Q: The site centres on a helical leucine of the target, the probable Brix domain-containing ribosomal biogenesis protein of Pyrococcus abyssi. The binder is an antibody Fv.

The target sequence is: MMLITTSHRPTRRTRSFGHDLERVFPNSLYMTRGKKTIQELLMEAYDRGYERLLIINVWKGNPLKMTFIKVHPDDWGYLGYLYLHGVKLQREMGFRGLNPIREDMPLVVTTAKRVGLDHLAFAQVFSELTTGKFVPRGDKSLLSIADKYNTDVLAVIERHPRGIVVNFYRLDVTKERAVGPLINVKIWIMEDGRRWDYKEAFGIKVKPRRKEGEAEEGARKDSH

The starting design is: VH: QVELVQSGAEVKKPGESLKISCKGSGYSFTDYWIGWVRQAPGKGLEWMGYIYPGDSDTRYSPSFQGQVTISADKSISTAYLQWSSLKASDTAMYYCARLSGELLDAFDIWGQGTLVTVSS VL: DIALTQPASVSGSPGQSITISCTGTSSDVGGYDYVSWYQQHPGKAPKLMIYEVSNRPSGVSNRFSGSKSGNTASLTISGLQAEDEADYYCSSYTSSSTYVVFGGGTKLTVL

Computed backbone of the complex, before any changes:
Amino acid sequence: MMLITTSHRPTRRTRSFGHDLERVFPNSLYMTRGKKTIQELLMEAYDRGYERLLIINVWKGNPLKMTFIKVHPDDWGYLGYLYLHGVKLQREMGFRGLNPIREDMPLVVTTAKRVGLDHLAFAQVFSELTTGKFVPRGDKSLLSIADKYNTDVLAVIERHPRGIVVNFYRLDVTKERAVGPLINVKIWIMEDGRRWDYKEAFGIKVKPRRKEGEAEEGARKDSH
Amino acid sequence: QVELVQSGAEVKKPGESLKISCKGSGYSFTDYWIGWVRQAPGKGLEWMGYIYPGDSDTRYSPSFQGQVTISADKSISTAYLQWSSLKASDTAMYYCARLSGELLDAFDIWGQGTLVTVSS
Amino acid sequence: DIALTQPASVSGSPGQSITISCTGTSSDVGGYDYVSWYQQHPGKAPKLMIYEVSNRPSGVSNRFSGSKSGNTASLTISGLQAEDEADYYCSSYTSSSTYVVFGGGTKLTVL
């Protein structure tokens, strides 16, 4: 499915997040970045038969950005980016020592019940980024979806007051709750121009800025 | 039968306030987003925003952010669209519509519309 | 706000097929399978005819069909009937700032 690595000089938390993703993306591998270039990583991913390269970037010790790259020897390219409010690791959700998934099964991408249009849009986008299978939720249970598509692993897009959450289930581990990791997305951007920004979605006014840095600004009508 | 019933037509002057209503019946009101759509005379449909009455999660189009208030009272299965100070340009037909729970991406039930006329 | 581009009017004779186009961008019609079509008769509320590009809700005639290619969605009405004379609007999800965008509308005249 994908080769997962980090920016240069990752923190322990970022490595843990990469390993957690390895355990919920079927047939995927976490690889230490070391001194490897993007071109070397693409060649490694291609030689191993991966369709995607995922790079996790850090800021102040936290994983803050996920970069998804299409793997192809002559036609590789950046697909899109997730900018994060934060993550919750599997160990922080009470799960340790999960085995990677080596069986031939899809990652199913679906939503919680009763989501908004931006969650539906992101579910489609996330399935494109990950090569997952998007399945609309409707009133179906996760168990019925998993049974229909012959999988144990689901990424569930959920509502959040200030973002969009991705939460992972491994039904071979437990049917009662998510195992994680949990990903709280604040911005996502596709190279084709599709995007979502929590400040726009929640009506947070952005002050005029001429610098590249972010400015946080105050009053929001959607904070009821 | 599943339906949305809107309040009656309004004739107002600029600067007046107004609150129009949309009552849902025949389904679990708190489980579905309710959207508001404007149609100016002789014009097309324009998205204003929507609310999830279960927790009052509310989203606005930029053109209407700060111009109107969308709210709901789940105890009486009613959504509202409200202006604090009407303008002549607010003259339009206003529809409420339910986002389908099974379709997930479409407005399957529409209210009959509320005509708002703002003139001096 | 950005409106999806529809022809202002189309016409056809009873029994013919007609097609209404809805052109957007890779950020809306081209980017998502969340394209819907609505029929509106004069003085009435819109009615959902097509959702998810090509699906018909229960109770909508199979004379109505939808498709998409690139950034253009299409509504096709076969076996045209007098009651099909109405305004038709497409819609799509677009962004976190706007959410839903409608087309400008197409008046269908049955000759």

How do they meet?

A: The structures and binding effects here are computed, not measured, so however believable, they remain predictions. HC and LC mark the antibody's heavy and light chains, each numbered sequentially.

That leucine, target Leu117, lies against HC Tyr50, HC Leu99 and LC Tyr93. HC Trp33 covers the preceding target loop, while LC Tyr32 and Tyr34 follow the helix. Salt bridges join HC Asp55 and Asp57 to target Arg159, and HC Arg59 to target Asp118.

Q: With this as the template, the best design so far, what does HC Y50I + LC Y32W do?

A: It ranks far worse. In the template, HC Tyr50 hydrogen-bonds to the backbone of target Leu117, and LC Tyr32 rests against target Ala121 and Arg194. The mutant cannot be placed reliably, so its contacts are unknown and neither mutation can be singled out.

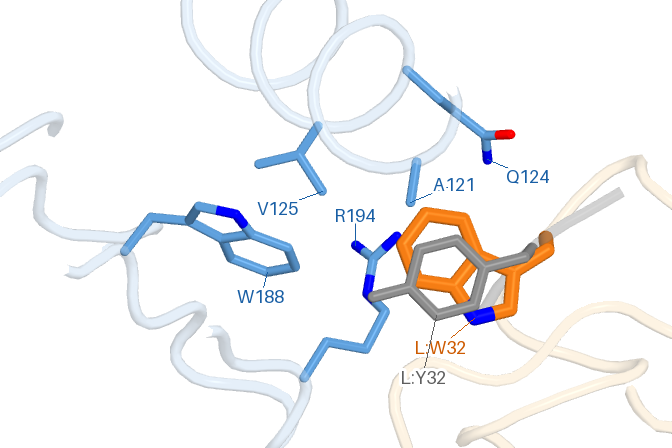
LC Y32W is shown near target Ala121, Trp188 and Arg194, with the old side chain gray, the new one orange and target residues blue. Throughout, dashed lines are the polar contacts of just the one model drawn; the text counts only contacts that most of the models share.

Q: And HC Y50I + HC L104R?

A: The ranking hardly moves, and the template stays. HC Ile50 loses hold of target Leu117, while HC Arg104 trades packing against target Leu120 and Gly138 for a hydrogen bond to the Lys113 backbone. LC Tyr99 now touches target Leu117 and bonds to its backbone, which may compensate for the missing tyrosine.

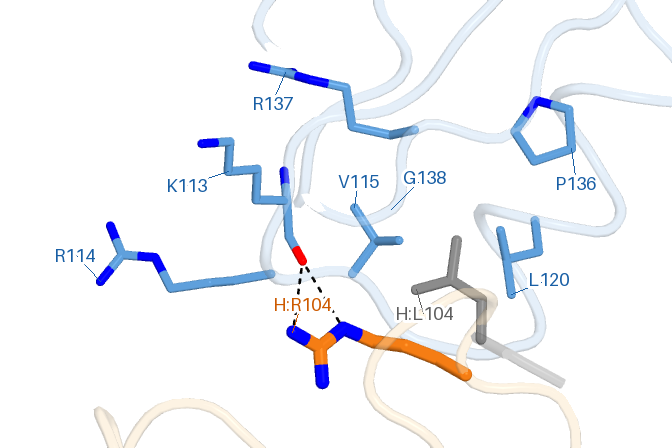
HC L104R is shown with target Lys113, Leu120 and Gly138.

Q: What about HC W33V alone?

A: This is expected to be a much weaker binder. The CDR-H1 tryptophan covers target Val115 and Gly116 and hydrogen-bonds to the Val115 backbone. No dependable pose emerges with valine, which presumably misses both the broad ring and its hydrogen-bond donor.

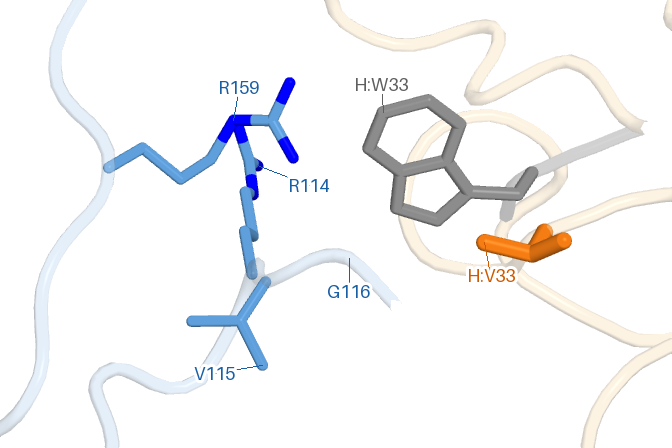
HC W33V appears beside target Arg114, Val115 and Gly116.

Q: How does HC L104Y + LC S26R + LC D33N fare?

A: It is level with the template by the score and is not kept. LC Arg26 gains a salt bridge to target Asp192 but approaches the like-charged Arg194. HC Tyr104 finds no lasting contact, LC Asn33 loses the backbone hydrogen bond to target Gln124, and HC Trp33 loses its bond to target Val115. Gains and losses may cancel.

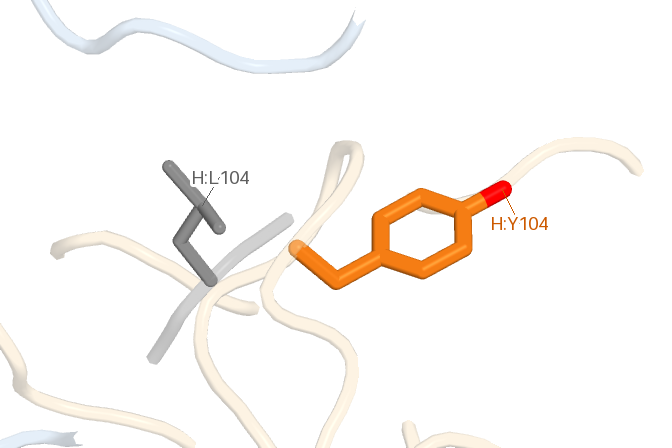
HC L104Y is shown with the old binder laid onto the new pose and no target residue near enough to draw.

Q: What comes of HC L99H + HC E102Y?

A: The pair is predicted to destabilize the complex severely. Both sit in CDR-H3, where HC Leu99 touches target Leu117 and HC Glu102 lies near target Asp139. Removing that like-charge pairing looks attractive, but the mutant has no trustworthy pose to explain the result.

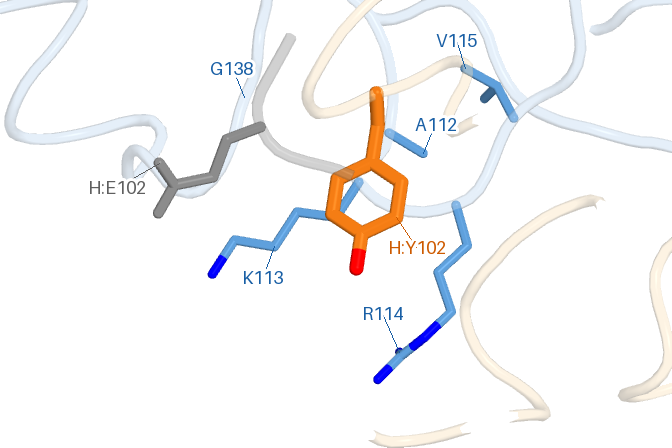
HC E102Y is shown near target Lys113, Arg114 and Gly138, with the old binder laid onto the new pose.

Q: And HC L99H + HC L103V + HC D105P?

A: This ranks better and becomes the template. HC His99 retains contact with target Leu117, while HC Val103 and Pro105 only graze the target. HC Leu104 loses its packing, but HC Glu102 now meets target Lys113 and Arg137 and bonds to the Arg114 backbone. Proline may favor a useful loop shape, though no mutation is isolated. Since histidine is tolerated here, HC E102Y is the likelier culprit in the previous round.

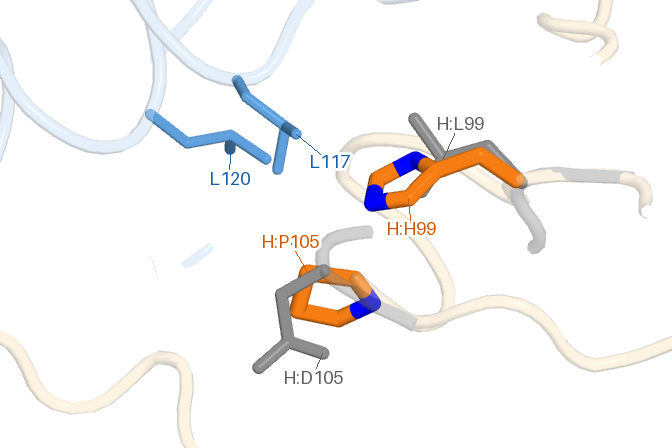
HC L99H + HC D105P is shown with target Leu117 and Leu120.

Q: What does HC Y50I + HC V103L + LC Y32W do?

A: It is predicted to diminish binding sharply. HC Val103 is peripheral, but the tyrosines contact target Leu117, Ala121 and Arg194. Replacing both again leaves no reliable pose. Because HC Y50I is tolerated in another combination, the bulkier LC Trp32 is a reasonable suspect, alone or together with it.

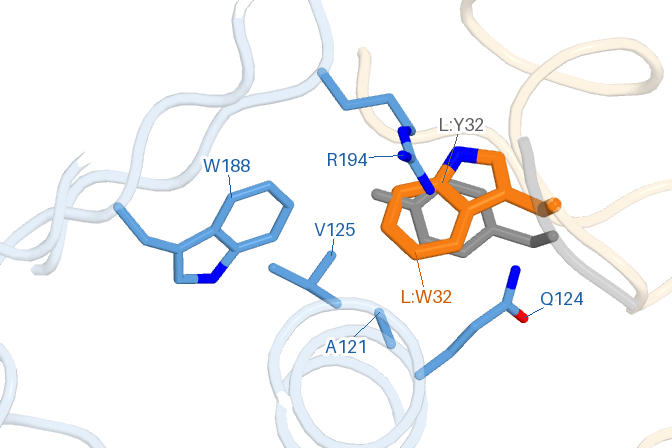
LC Y32W appears among target Ala121, Gln124 and Arg194.

Q: How about HC V103I + HC L104T?

A: It is superior by the score, and both mutations carry forward. HC Ile103 just brushes target Gly138, and HC Thr104, like the leucine it replaces, has no persistent contact. LC Gly31 even loses a backbone hydrogen bond to target Gln124, so the contacts do not explain the gain.

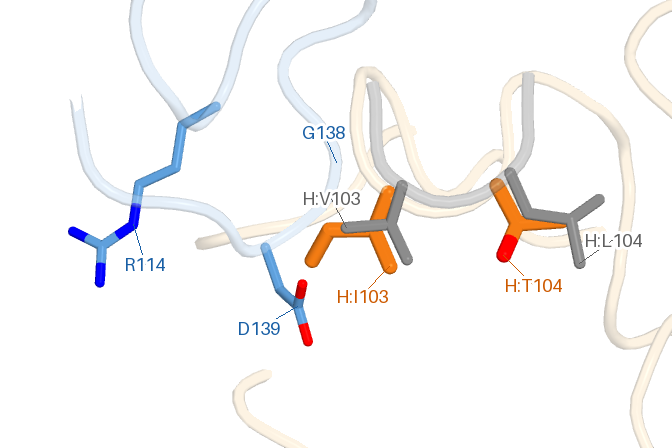
HC V103I + HC L104T is shown near target Arg114, Gly138 and Asp139.

Q: What happens with HC D31W + HC W33Q + LC Y34M?

A: A far weaker binder is expected. The mutations remove HC Asp31, here salt-bridged to target Arg114, and two aromatics that bond to the target backbone: HC Trp33 at Val115 and LC Tyr34 at Leu120. The new contacts cannot be modelled with confidence. Judging from HC W33V, losing the tryptophan could be enough.

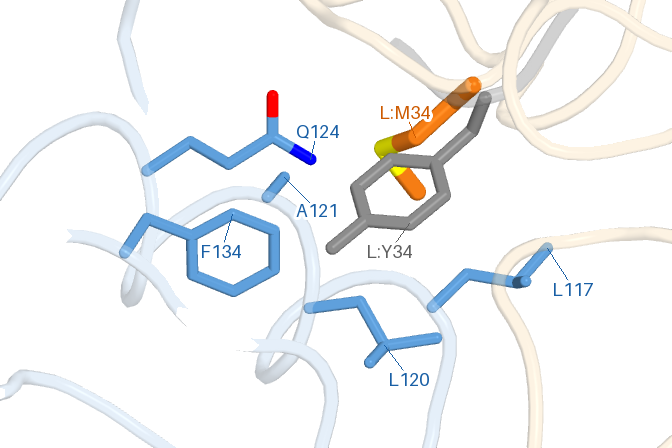
LC Y34M is shown beside target Leu120, Ala121 and Gln124.

Q: And LC Y99L by itself?

A: Predicted binding is essentially unchanged, so the template stands. The CDR-L3 tyrosine lies against target Asp118 and Ala201, whereas leucine scarcely reaches Asp118. Elsewhere, HC Tyr50 loses packing against target Leu117, and LC Gly31 regains its bond to target Gln124. The ring at LC 99 appears dispensable.

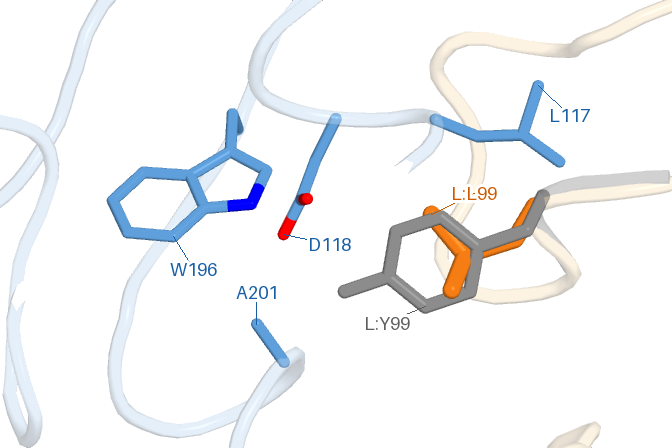
LC Y99L appears with target Leu117, Asp118 and Ala201.

Q: What about HC I103V + LC S26R + LC Y99F?

A: It ranks about the same and is set aside. LC Phe99 preserves the tyrosine's packing, and HC Val103 settles against target Gly138. LC Arg26 again pairs with target Asp192, an attraction perhaps offset by nearby target Arg194.

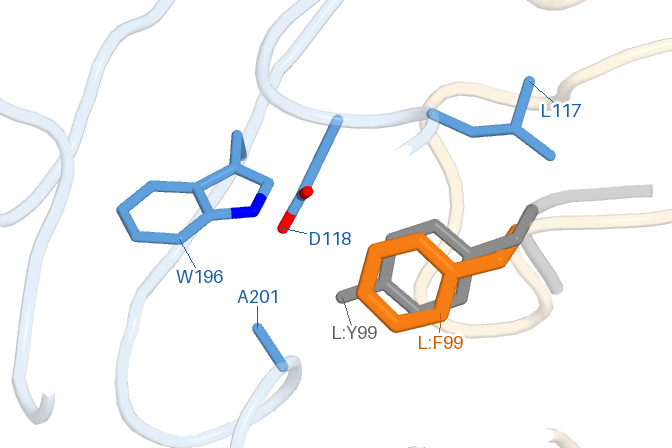
LC Y99F is shown near target Asp118, Trp196 and Ala201.

Q: How does LC S26R + LC S27K + LC S97N do?

A: It is predicted to boost binding and becomes the template. All three serines only skim the target, and their longer replacements reach it. LC Arg26 forms salt bridges with target Glu128 and Asp192, though still near Arg194. LC Lys27 rests on target Gly193, and LC Asn97 on target Glu200. The Glu128 bridge, absent in the earlier LC S26R rounds, may matter, but credit belongs to the combination.

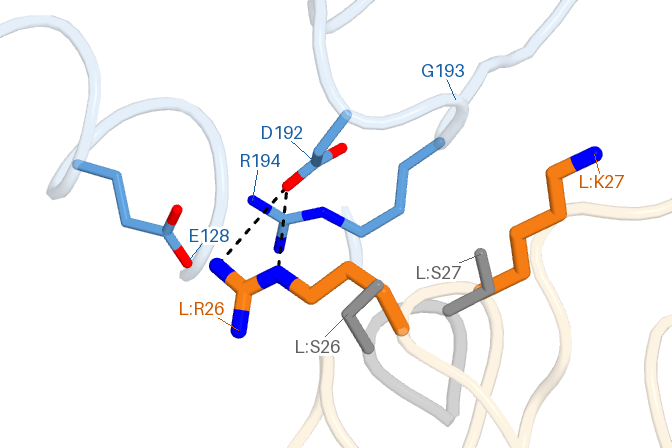
LC S26R + LC S27K is shown with target Glu128, Asp192, Gly193 and Arg194.

Q: And HC Y52W + LC Y93N?

A: By the score, it is far inferior. HC Tyr52 lies against target Arg114 and Arg159, and LC Tyr93 against target Leu117 and Ala121. Tryptophan might crowd the first spot and asparagine leave the second uncovered, but without a credible pose, either is conjecture.

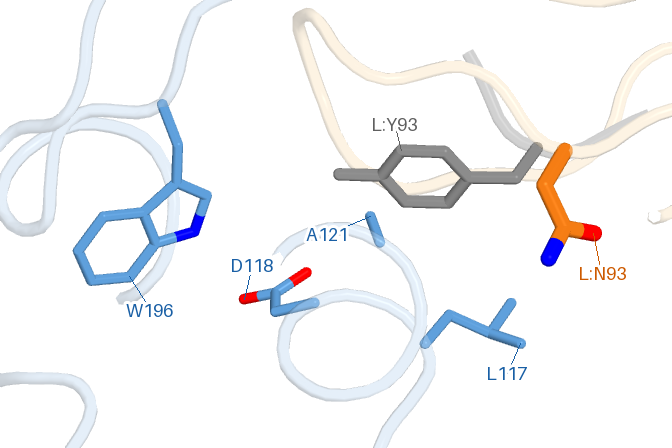
LC Y93N appears beside target Leu117, Asp118 and Ala121.

Q: What follows from HC Y50V + LC R26Q?

A: It ranks much worse, and the template stays. HC Val50 gives up both packing and hydrogen bonding at target Leu117. LC Gln26 hydrogen-bonds to target Asp192 but, being neutral, forms no salt bridges. HC Glu102 also loses its contacts with target Lys113 and Arg114. Any of these losses could contribute.

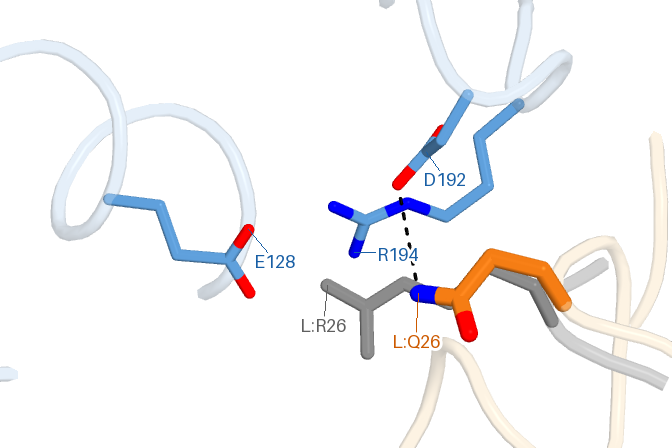
LC R26Q is shown with target Glu128, Asp192 and Arg194.

Q: Which design is best overall?

A: The one carrying HC L99H + L103I + L104T + D105P and LC S26R + S27K + S97N. It ranks far better than the start, and its interface is predicted with confidence.

Its sequence is: VH: QVELVQSGAEVKKPGESLKISCKGSGYSFTDYWIGWVRQAPGKGLEWMGYIYPGDSDTRYSPSFQGQVTISADKSISTAYLQWSSLKASDTAMYYCARHSGEITPAFDIWGQGTLVTVSS VL: DIALTQPASVSGSPGQSITISCTGTRKDVGGYDYVSWYQQHPGKAPKLMIYEVSNRPSGVSNRFSGSKSGNTASLTISGLQAEDEADYYCSSYTSSNTYVVFGGGTKLTVL

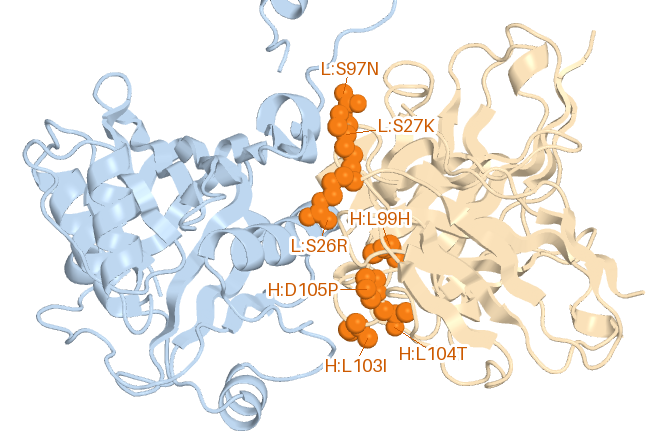
The whole final complex is shown with the target pale blue, the binder pale orange and side chains that differ from the start as orange spheres.

Q: What does this target want from a binder?

A: The predictions favor aromatics around target Val115 to Ala121 that supply packing and hydrogen bonds to the backbone. HC Trp33 has the clearest support. HC Tyr50 and Tyr52 and LC Tyr32, Tyr34 and Tyr93 look worth keeping, though that evidence comes from combined mutations.

Around this core, they favor complementary charges: HC Asp55 and Asp57 facing target Arg159 and HC Arg59 facing target Asp118, none of them varied, plus LC Arg26 reaching target Glu128 and Asp192, accompanied by LC Lys27 and Asn97. In CDR-H3, they prefer His99, Ile103, Thr104 and Pro105 together, with Glu102 bonding to the target's loop backbone. LC 99 accepts leucine or phenylalanine.

They disfavor shrinking HC Trp33 and replacing core tyrosines in pairs, and they suggest caution with tryptophan at LC 32 or tyrosine at HC 102.